The target was Zgc:153993, a protein from the fish group Eupercaria, and the sequence used may represent one domain of it. Its site combined a long, largely hydrophobic helical stretch near the C-terminus with a neighboring patch of aromatic, polar and charged residues.

Target sequence: DVVDDPILEQGAVVLRGYVIERIHVEQPSLHVSSEDLGGRSEEQRDPQTKEVVEQLLKIADDLNRNAEFQHLVSQVQGNCAQDVFMQVARSIFADGINWGRVVALFHLAYRLILKALTTNHLENIRTVIGWVLQVIREQLYSWLVQQGGWAGVIQRFARWRVAAVVASVLLVGMFVYYRRTR

Starting 72-residue minibinder: PPPMSLADQARLLSLLRELFAALRRRERRRRRGGDGVEEAEREYRRAEREFMPFFREFLRRMEEARRRDFGL

This is the structural model for those sequences.
């Protein structure tokens, strides 16, 4: 049942959290709450939810300098119809699913929700969230189950941070090595 | 999955440490001369052969996995 589906319920909560935090950074004069996005007032208090949102935002920061990401985001217009949104979503996942592509979907939704907020079309917010939940159900669900739900992003990113630290130590070490031998 | 196990990553750091140690021993023996120079050269080349390919493979796997997990 949809009501009892934790992946879809948490997906909506995580999306709202992503949007709120992105707005806080990019439009700081615009104060947005969970209720403004159709959610519950205390849903963002959950520590796991906060950590998932934090990891998704960090992935978005890494993608910010990516030209493909910027191009993909620029395809979105504020008056996007459902069929256009779903077509772009299919394009995002055409070559497979990963957390970077999930963040791309969320950022696409963020831009549409921001437009809805700034033009006072609040019904469009629920509509866009519904479109994202449809993508999750139709294209991402089995993959998210395989990841262990939304919390899977926490462990995946943490493992990459460890590897990145090791790589940094090795690269600095090799740089020092080559300077000493030249 | 991660590019390599945590054990493999720790081994890489250990091999880097051994490479620097072998380099220091080689330079000291070259300055001093005598019986130990040839052995120090062999130890250095062995340390380099163990480290460099493993390091390159780690970086290759890291880049490949990063693109797979987080890339567009």
């Amino acid at each position: 049942d949809v009501v009892d589906d934790p992946i879809l319920e948490q997906g909506a909560v995580v999306l709202r959290g992503y949007v709120i935090e992105r707005i806080h950074v990019e439009q700081p004069s615009l104060h947005v709450s969970s209720e403004d996005l159709g959610g519950r007032s205390e849903e963002q208090r959950d520590p796991q939810t906060k950590e998932v949102v934090e990891q998704l935002l960090k992935i978005a920061d890494d993608l910010n300098r990516n030209a493909e990401f910027q191009h993909l985001v620029s395809q979105v217009q504020g008056n996007c119809a459902q069929d256009v949104f779903m077509q772009v979503a299919r394009s995002i996942f055409a070559d497979g699913i990963n957390w970077g592509r999930v963040v791309a979907l969320f950022h696409l939704a963020y831009r549409l929700i921001l437009k809805a907020l700034t033009t006072n079309h609040l019904e469009n917010i629920r509509t866009v969230i519904g479109w994202v939940l449809q993508v999750i159900r139709e294209q991402l669900y089995s993959w998210l189950v395989q990841q262990g739900g939304w919390a899977g992003v926490i462990q995946r990113f943490a493992r990459w941070r460890v590897a990145a630290v090791v790589a940094s130590v090795l690269l600095v070490g090799m740089f020092v090595y080559y300077r000493r031998t030249r | 999955p991660p590019p390599m196990s945590l054990a493999d990553q720790a081994r890489l750091l250990s091999l880097l440490r051994e490479l620097f140690a072998a380099l220091r021993r080689r330079e000291r023996r070259r300055r001093r001369g005598g019986d130990g120079v040839e052995e120090a050269e062999r130890e250095y080349r062995r340390a380099e052969r163990e480290f460099m390919p493993f390091f390159r493979e780690f970086l290759r796997r890291m880049e490949e996995a990063r693109r797979r997990d987080f890339g567009l």

The binder's two helices lay against the target from Trp160 to Thr181, while the end of helix 2 and the tail reached target Asn98, Trp99, Arg101 and Arg156. All structures and binding outcomes here were computed, and none was measured. Each round was compared with the baseline, the best design up to that point.

## Round 1

Computationally, the binder carrying Leu13Val, Phe20Met, Arg66Ala and Asp69Tyr bound far less favorably than the baseline. Binder Leu13 and Phe20 had lain along the hydrophobic stretch, Arg66 had touched target Trp160, and Asp69 had formed a salt bridge with target Arg156. The variant could not be placed reliably. Lost charge pairing and reduced packing were both plausible causes.

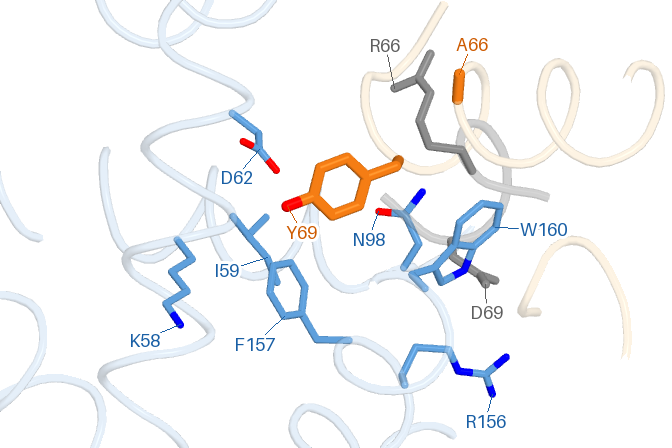
Asp69Tyr and Arg66Ala, overlaid on the earlier pose near target Arg156 and Trp160, with old side chains gray, new ones orange and target residues blue. In every panel, a dashed line is a polar contact in that particular model; the text follows the consensus of the predictions, so the two can differ.

## Round 2

Applied to the baseline, Pro1Trp, Leu16Val, Phe51Val and Arg66Met strongly disfavored predicted binding. Binder Leu16 and Phe51 had both met target Leu170, with Phe51 also reaching Met174, whereas Pro1 had only grazed the target. No dependable pose emerged. The shorter valines may have left a gap, although neither was tested alone.

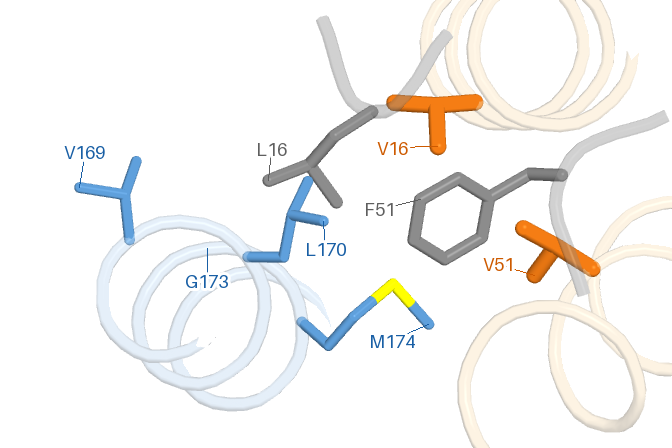
Leu16Val and Phe51Val beside target Leu170 and Met174.

## Round 3

The computed verdict on Leu16Val, Arg17Leu, Phe54Met and Met62Gln was little change, so the baseline stayed. Binder Val16 still reached target Leu170, and positions 17 and 54 made no lasting contact. Gln62 gave up methionine's packing against target Ala164 and Ala167 but hydrogen-bonded to the Trp160 backbone, perhaps an even trade.

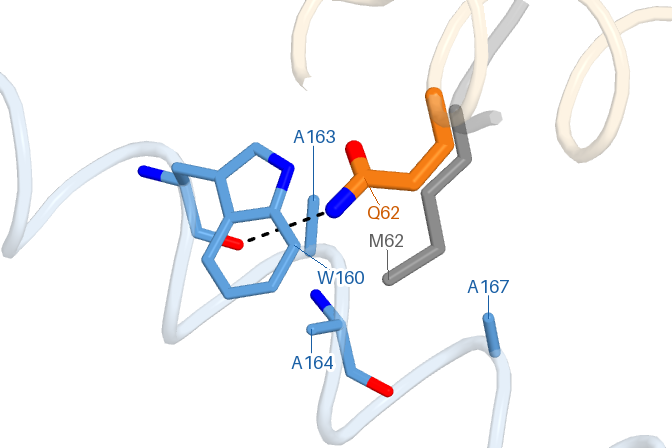
Met62Gln among target Trp160, Ala163, Ala164 and Ala167.

## Round 4

Predicted affinity for the Pro1Gln, Leu6Ile, Phe51Ile and Leu59Phe variant went down. Binder positions 1, 6 and 59 had only brushed the target, so removal of the Phe51 ring from target Leu170 and Met174 was a reasonable suspect. Without a trustworthy pose, crowding by Phe59 could not be excluded.

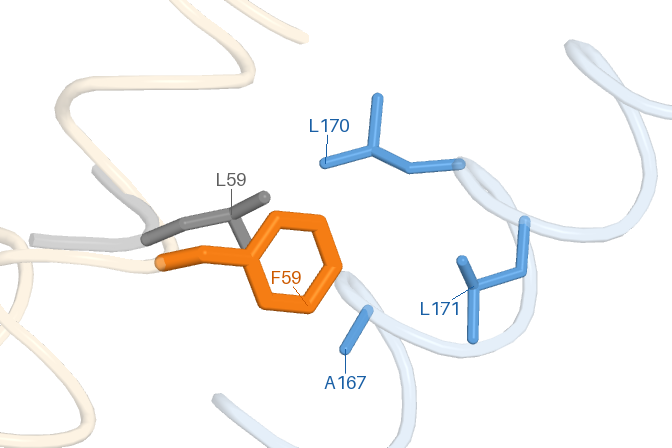
Leu59Phe near target Ala167, Leu170 and Leu171.

## Round 5

In the calculations, the binder carrying Pro3Asp, Leu12Glu, Phe20Trp and Glu48Arg bound less favorably than the baseline. Its placement was uncertain. Binder Pro3 had rested on target Trp160 and Ala163, and Leu12 on Leu170. Burying carboxylates against such nonpolar surfaces is costly and may have contributed, as may the larger ring at position 20.

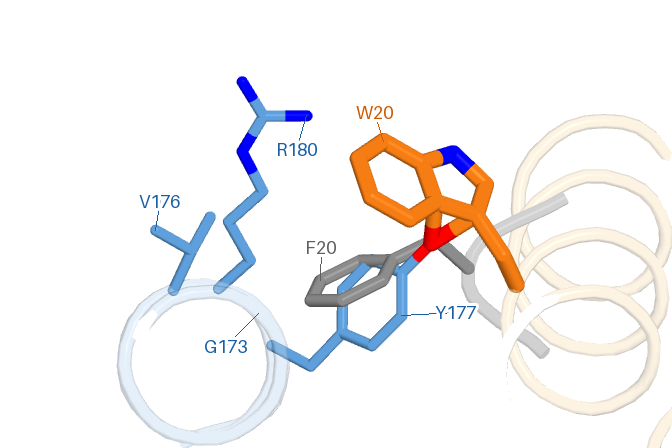
Phe20Trp beside target Gly173, Val176, Tyr177 and Arg180.

## Round 6

Applied alone, Gly71Thr favored predicted binding and was carried forward. This tail residue kept its backbone hydrogen bond to target Asn98 and added a hydrogen bond to Asn66. Nearby, binder Asp69 gained a backbone bond with target Gly100. Threonine offers a hydroxyl and restricts the backbone more than glycine does, and either property could have steadied the tail.

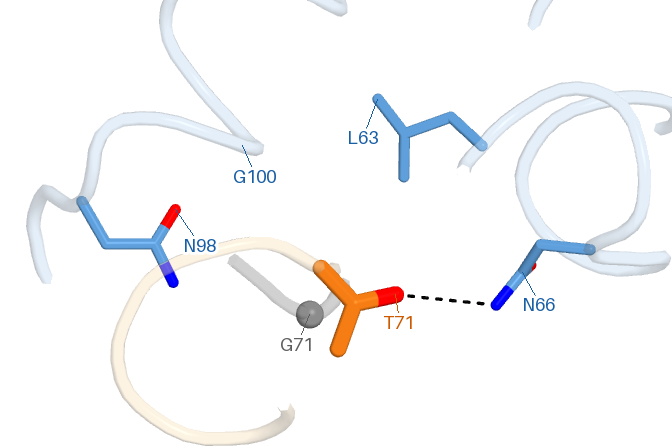
Gly71Thr near target Asn66, Asn98 and Gly100.

## Round 7

The modelled verdict on Gln9Arg, Leu19Val and Phe51Pro was much worse binding. Binder Gln9 had lain against target Ala163 and Val166, and Leu19 against Tyr177. No reliable complex was obtained. Proline removed the ring at position 51 and, lacking an amide hydrogen, probably disturbed helix 2, though its effect was not isolated.

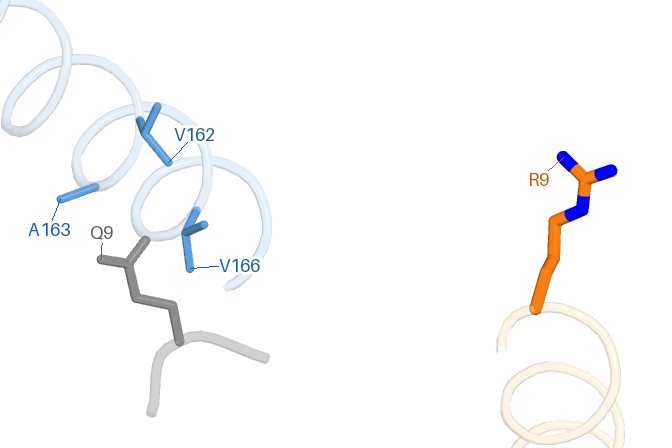
Gln9Arg, overlaid on the earlier pose near target Val162, Ala163 and Val166.

## Round 8

Predicted affinity for the Arg24Phe, Phe54Met and Phe70Trp variant rose sharply, and all three mutations entered the baseline. Binder Trp70 occupied the same pocket as phenylalanine, among target Ile59, Trp99, Arg156, Phe157 and Trp160, and its larger ring may have filled it better. Phe24 packed against target Arg180, replacing a potentially repulsive positive charge. Met54 made no consistent contact. The gain could not be assigned to any one mutation.

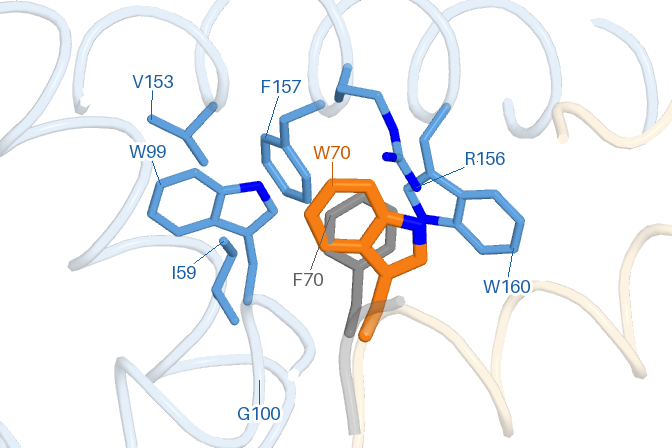
Phe70Trp among target Ile59, Trp99, Arg156, Phe157 and Trp160.

## Round 9

Computationally, the binder carrying the reversion Thr71Gly bound less favorably than the baseline. Threonine's bond to target Asn66 was already absent from this baseline, and glycine kept the backbone bond to Asn98 while adding one to Arg101. These local contacts did not explain the decline. Packing against target Ala163 and Ala164 lessened elsewhere, possibly reflecting a looser fit.

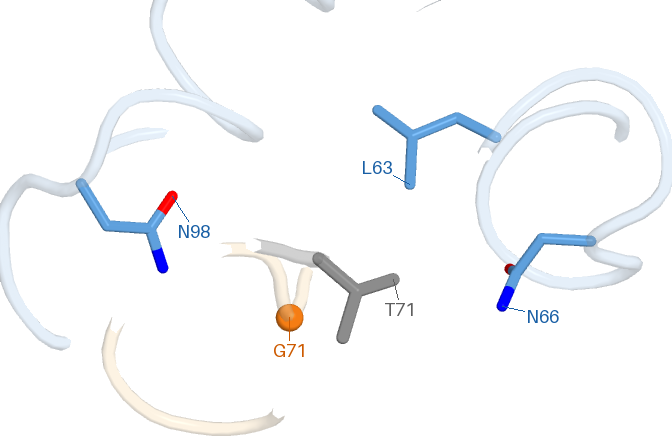
Thr71Gly near target Leu63, Asn66 and Asn98.

## Round 10

Introduced into the baseline, Asp69Ile strongly disfavored modelled binding. At the end of helix 2, Asp69 had formed a salt bridge with target Arg156 and a backbone hydrogen bond with Trp99. The variant had no well-defined pose. Isoleucine cannot pair with arginine, which suggested that the carboxylate mattered, in keeping with the tyrosine variant of round 1.

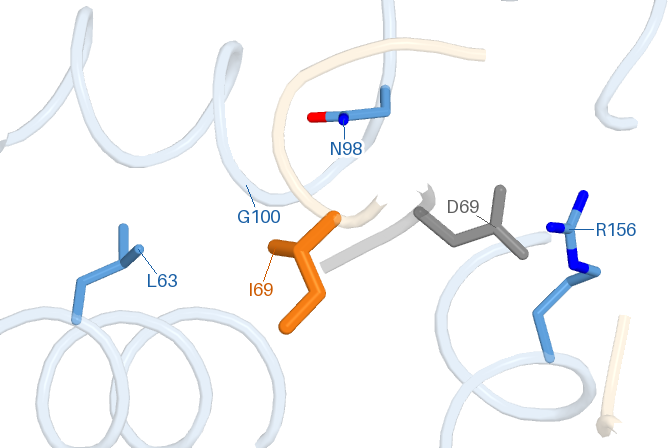
Asp69Ile, overlaid on the earlier pose near target Asn98, Gly100 and Arg156.

## Round 11

The computed verdict on Glu18Gln, Tyr44Leu and Thr71Gly was worse binding. Binder Leu44 still touched target Tyr177 but could not reproduce tyrosine's hydrogen bond, and binder Asp69 lost its backbone bond with target Trp99. Position 18 stayed outside the interface. Because Thr71Gly had been unfavorable alone, the decline did not establish a cost for Leu44.

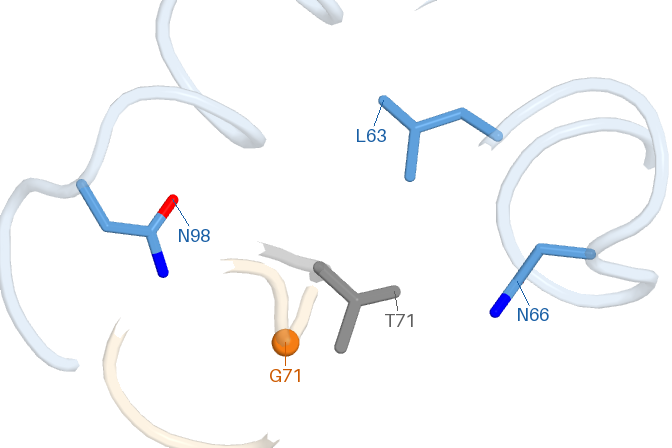
Thr71Gly with target Leu63, Asn66 and Asn98.

## Round 12

Predicted affinity for the Pro3Phe, Met62Tyr and Trp70Gln variant fell steeply. Binder Pro3 and Met62 had both fitted against target Ala163, where aromatic rings might have been too bulky. Glutamine also offered a smaller, polar substitute for Trp70 in a largely aromatic pocket. With no credible pose, these explanations remained inferences.

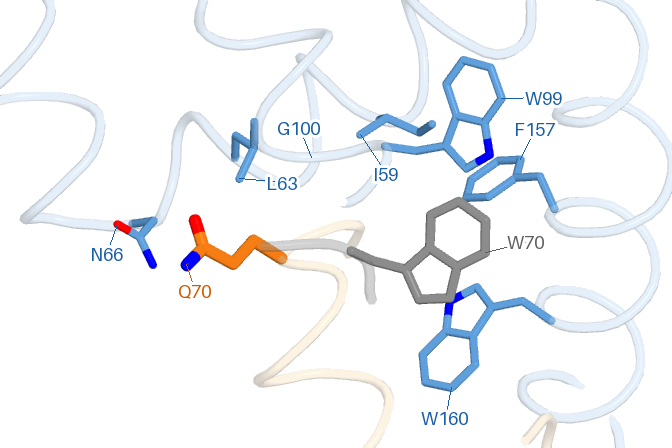
Trp70Gln, overlaid on the earlier pose among target Ile59, Trp99, Phe157 and Trp160.

## Round 13

In the calculations, the binder carrying Tyr44Leu, Phe51Ile, Trp70Asn and Thr71His bound far less favorably than the baseline. The mutations removed aromatic partners of target Tyr177, Leu170 and Trp99 and altered the tail beside Asn98. The complex could not be modelled with confidence. As in round 12, a polar residue at binder position 70 was one likely contributor.

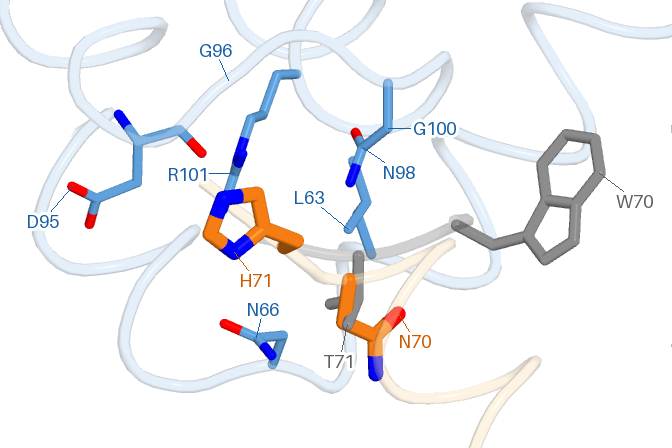
Trp70Asn and Thr71His, overlaid on the earlier pose near target Asn66, Asn98 and Arg101.

## Round 14

Applied to the baseline, Leu72Tyr strongly disfavored predicted binding. The binder's terminal leucine had nestled against target Glu68, Phe69 and Arg101, with a backbone hydrogen bond to Arg101. Tyrosine kept Glu68 and Phe69 and reached Ile92 and Ala104, but lost Arg101 altogether. The longer side chain may have displaced the terminus, at a cost that the new packing did not repay.

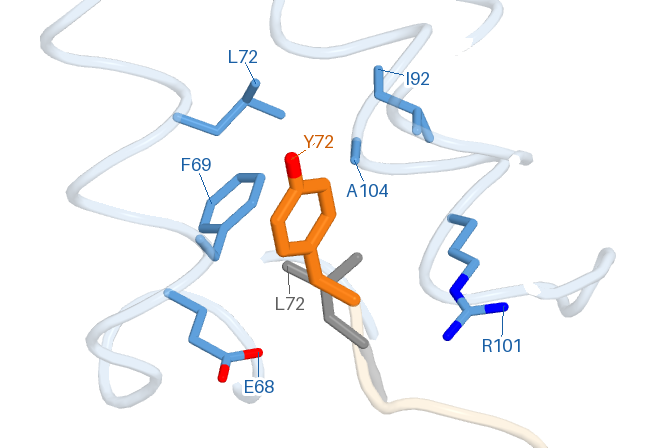
Leu72Tyr among target Glu68, Phe69, Ile92, Arg101 and Ala104.

## Round 15

The modelled verdict on Arg68Leu was much worse binding. Binder Arg68 had engaged target Asn98 through its backbone, which leucine could also supply, yet the variant found no convincing pose. The contacts did not explain this result, though the charge might have supported the end of helix 2.

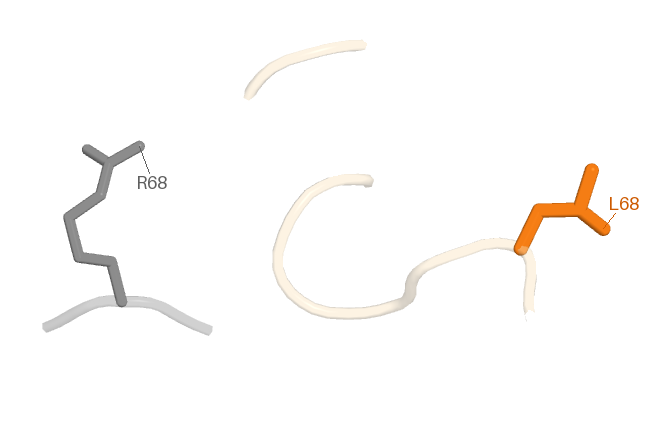
Arg68Leu, overlaid on the earlier pose, with no target residue close enough to draw.

## Round 16

Predicted affinity for the Phe58Leu variant dropped sharply. From helix 2, Phe58 had spanned target Ala163, Val166, Ala167 and Leu170, and its replacement left the binder's position uncertain. Small alanines leave a shallow hollow on a helix, and leucine, although hydrophobic, probably covered it less well than a broad ring.

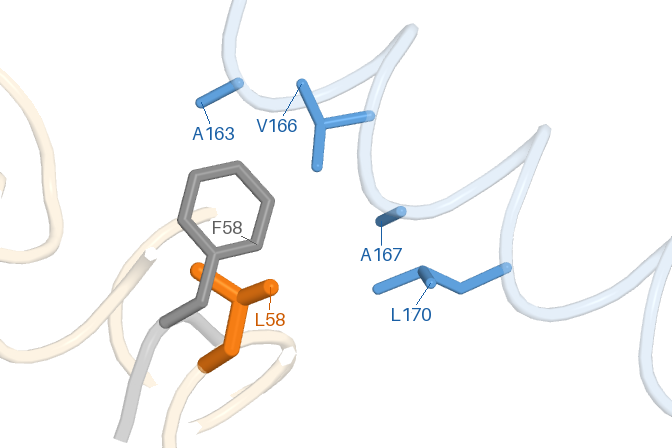
Phe58Leu beside target Ala163, Val166, Ala167 and Leu170.

## Round 17

Computationally, the binder carrying Ala21Arg, Tyr44Leu, Ala65Val and Thr71Gly bound more favorably and became the baseline. Leu44 again kept packing but lost the hydrogen bond to target Tyr177, and the Gly71 backbone bonded to target Asn98 and Arg101. Both mutations had appeared in the unfavorable round 11, which pointed to the others. Val65 presented more nonpolar surface to target Trp160 than alanine and was a plausible source of the gain. Arg21 had no persistent target contact, but an indirect contribution remained possible.

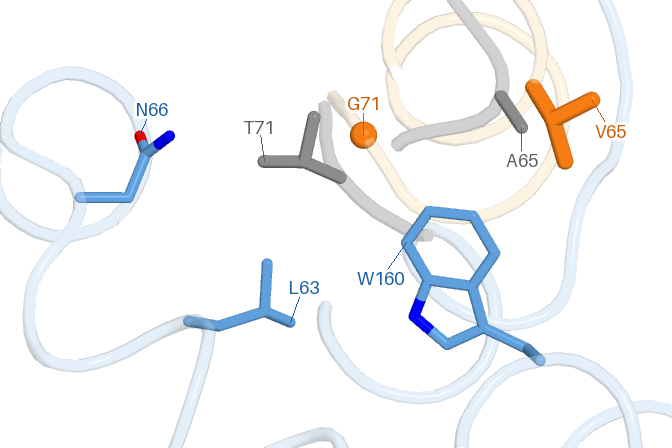
Thr71Gly and Ala65Val with target Leu63, Asn66 and Trp160.

## Round 18

Applied together, Pro3Ser, Leu16Ile, Met52Leu and Arg68Tyr strongly disfavored predicted binding. Binder Pro3, Leu16 and Met52 had touched target Ala163, Leu170 and Met174, respectively. No secure pose was found. Replacing Arg68 echoed round 15, although altered packing at the other positions could also have mattered.

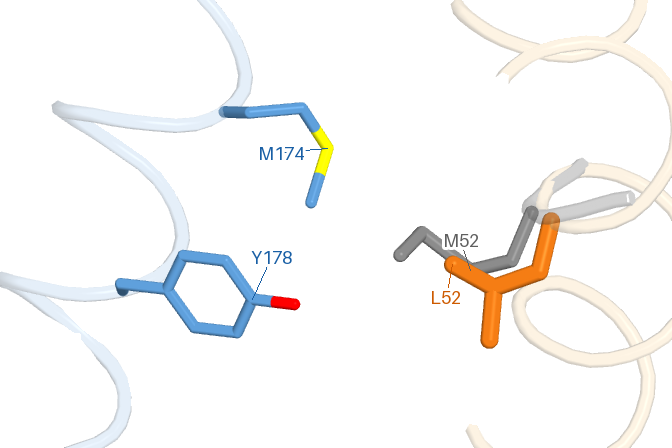
Met52Leu, overlaid on the earlier pose near target Met174 and Tyr178.

## What the predictions favored

The best design came from round 17. It carried Ala21Arg, Arg24Phe, Tyr44Leu, Phe54Met, Ala65Val and Phe70Trp, with position 71 restored to glycine. Its interface was modelled confidently, and its predicted binding was far better than that of the starting design.

Final sequence: PPPMSLADQARLLSLLRELFRALFRRERRRRRGGDGVEEAERELRRAEREFMPMFREFLRRMEEVRRRDWGL

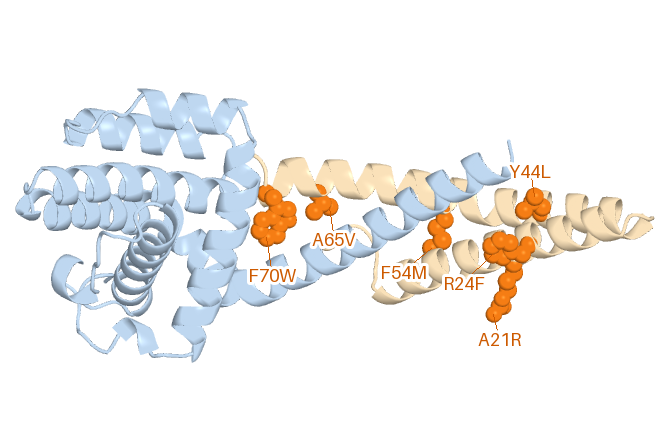
The final complex, with the target pale blue, the binder pale orange and side chains that differ from the start as orange spheres.

Along the target's C-terminal stretch, the predictions favored broad hydrophobic coverage. Binder Leu12, Leu13, Leu16, Phe51, Phe55 and Phe58 surrounded target Leu170, while Phe20 and Leu44 met Tyr177, and Met62 and Val65 met Trp160. The case for an aromatic ring was direct at position 58 and suggestive at 51, which was never changed alone.

At the binder's C-terminal end, the predictions favored arginine at 68, aspartate at 69 opposite target Arg156, a large aromatic residue at 70, and leucine at 72 with its backbone bonded to target Arg101. Threonine outperformed glycine at 71 in both direct comparisons, even though the best design had glycine. Phe24, Val65 and Trp70 were supported only as members of favorable combinations.

The clearest changes to avoid were Phe58Leu, Arg68Leu, Asp69Ile and Leu72Tyr, each of which greatly weakened predicted binding on its own. Combined mutations also argued, less firmly, against polar residues at 70, proline within helix 2, and acidic side chains facing the target's hydrophobic stretch.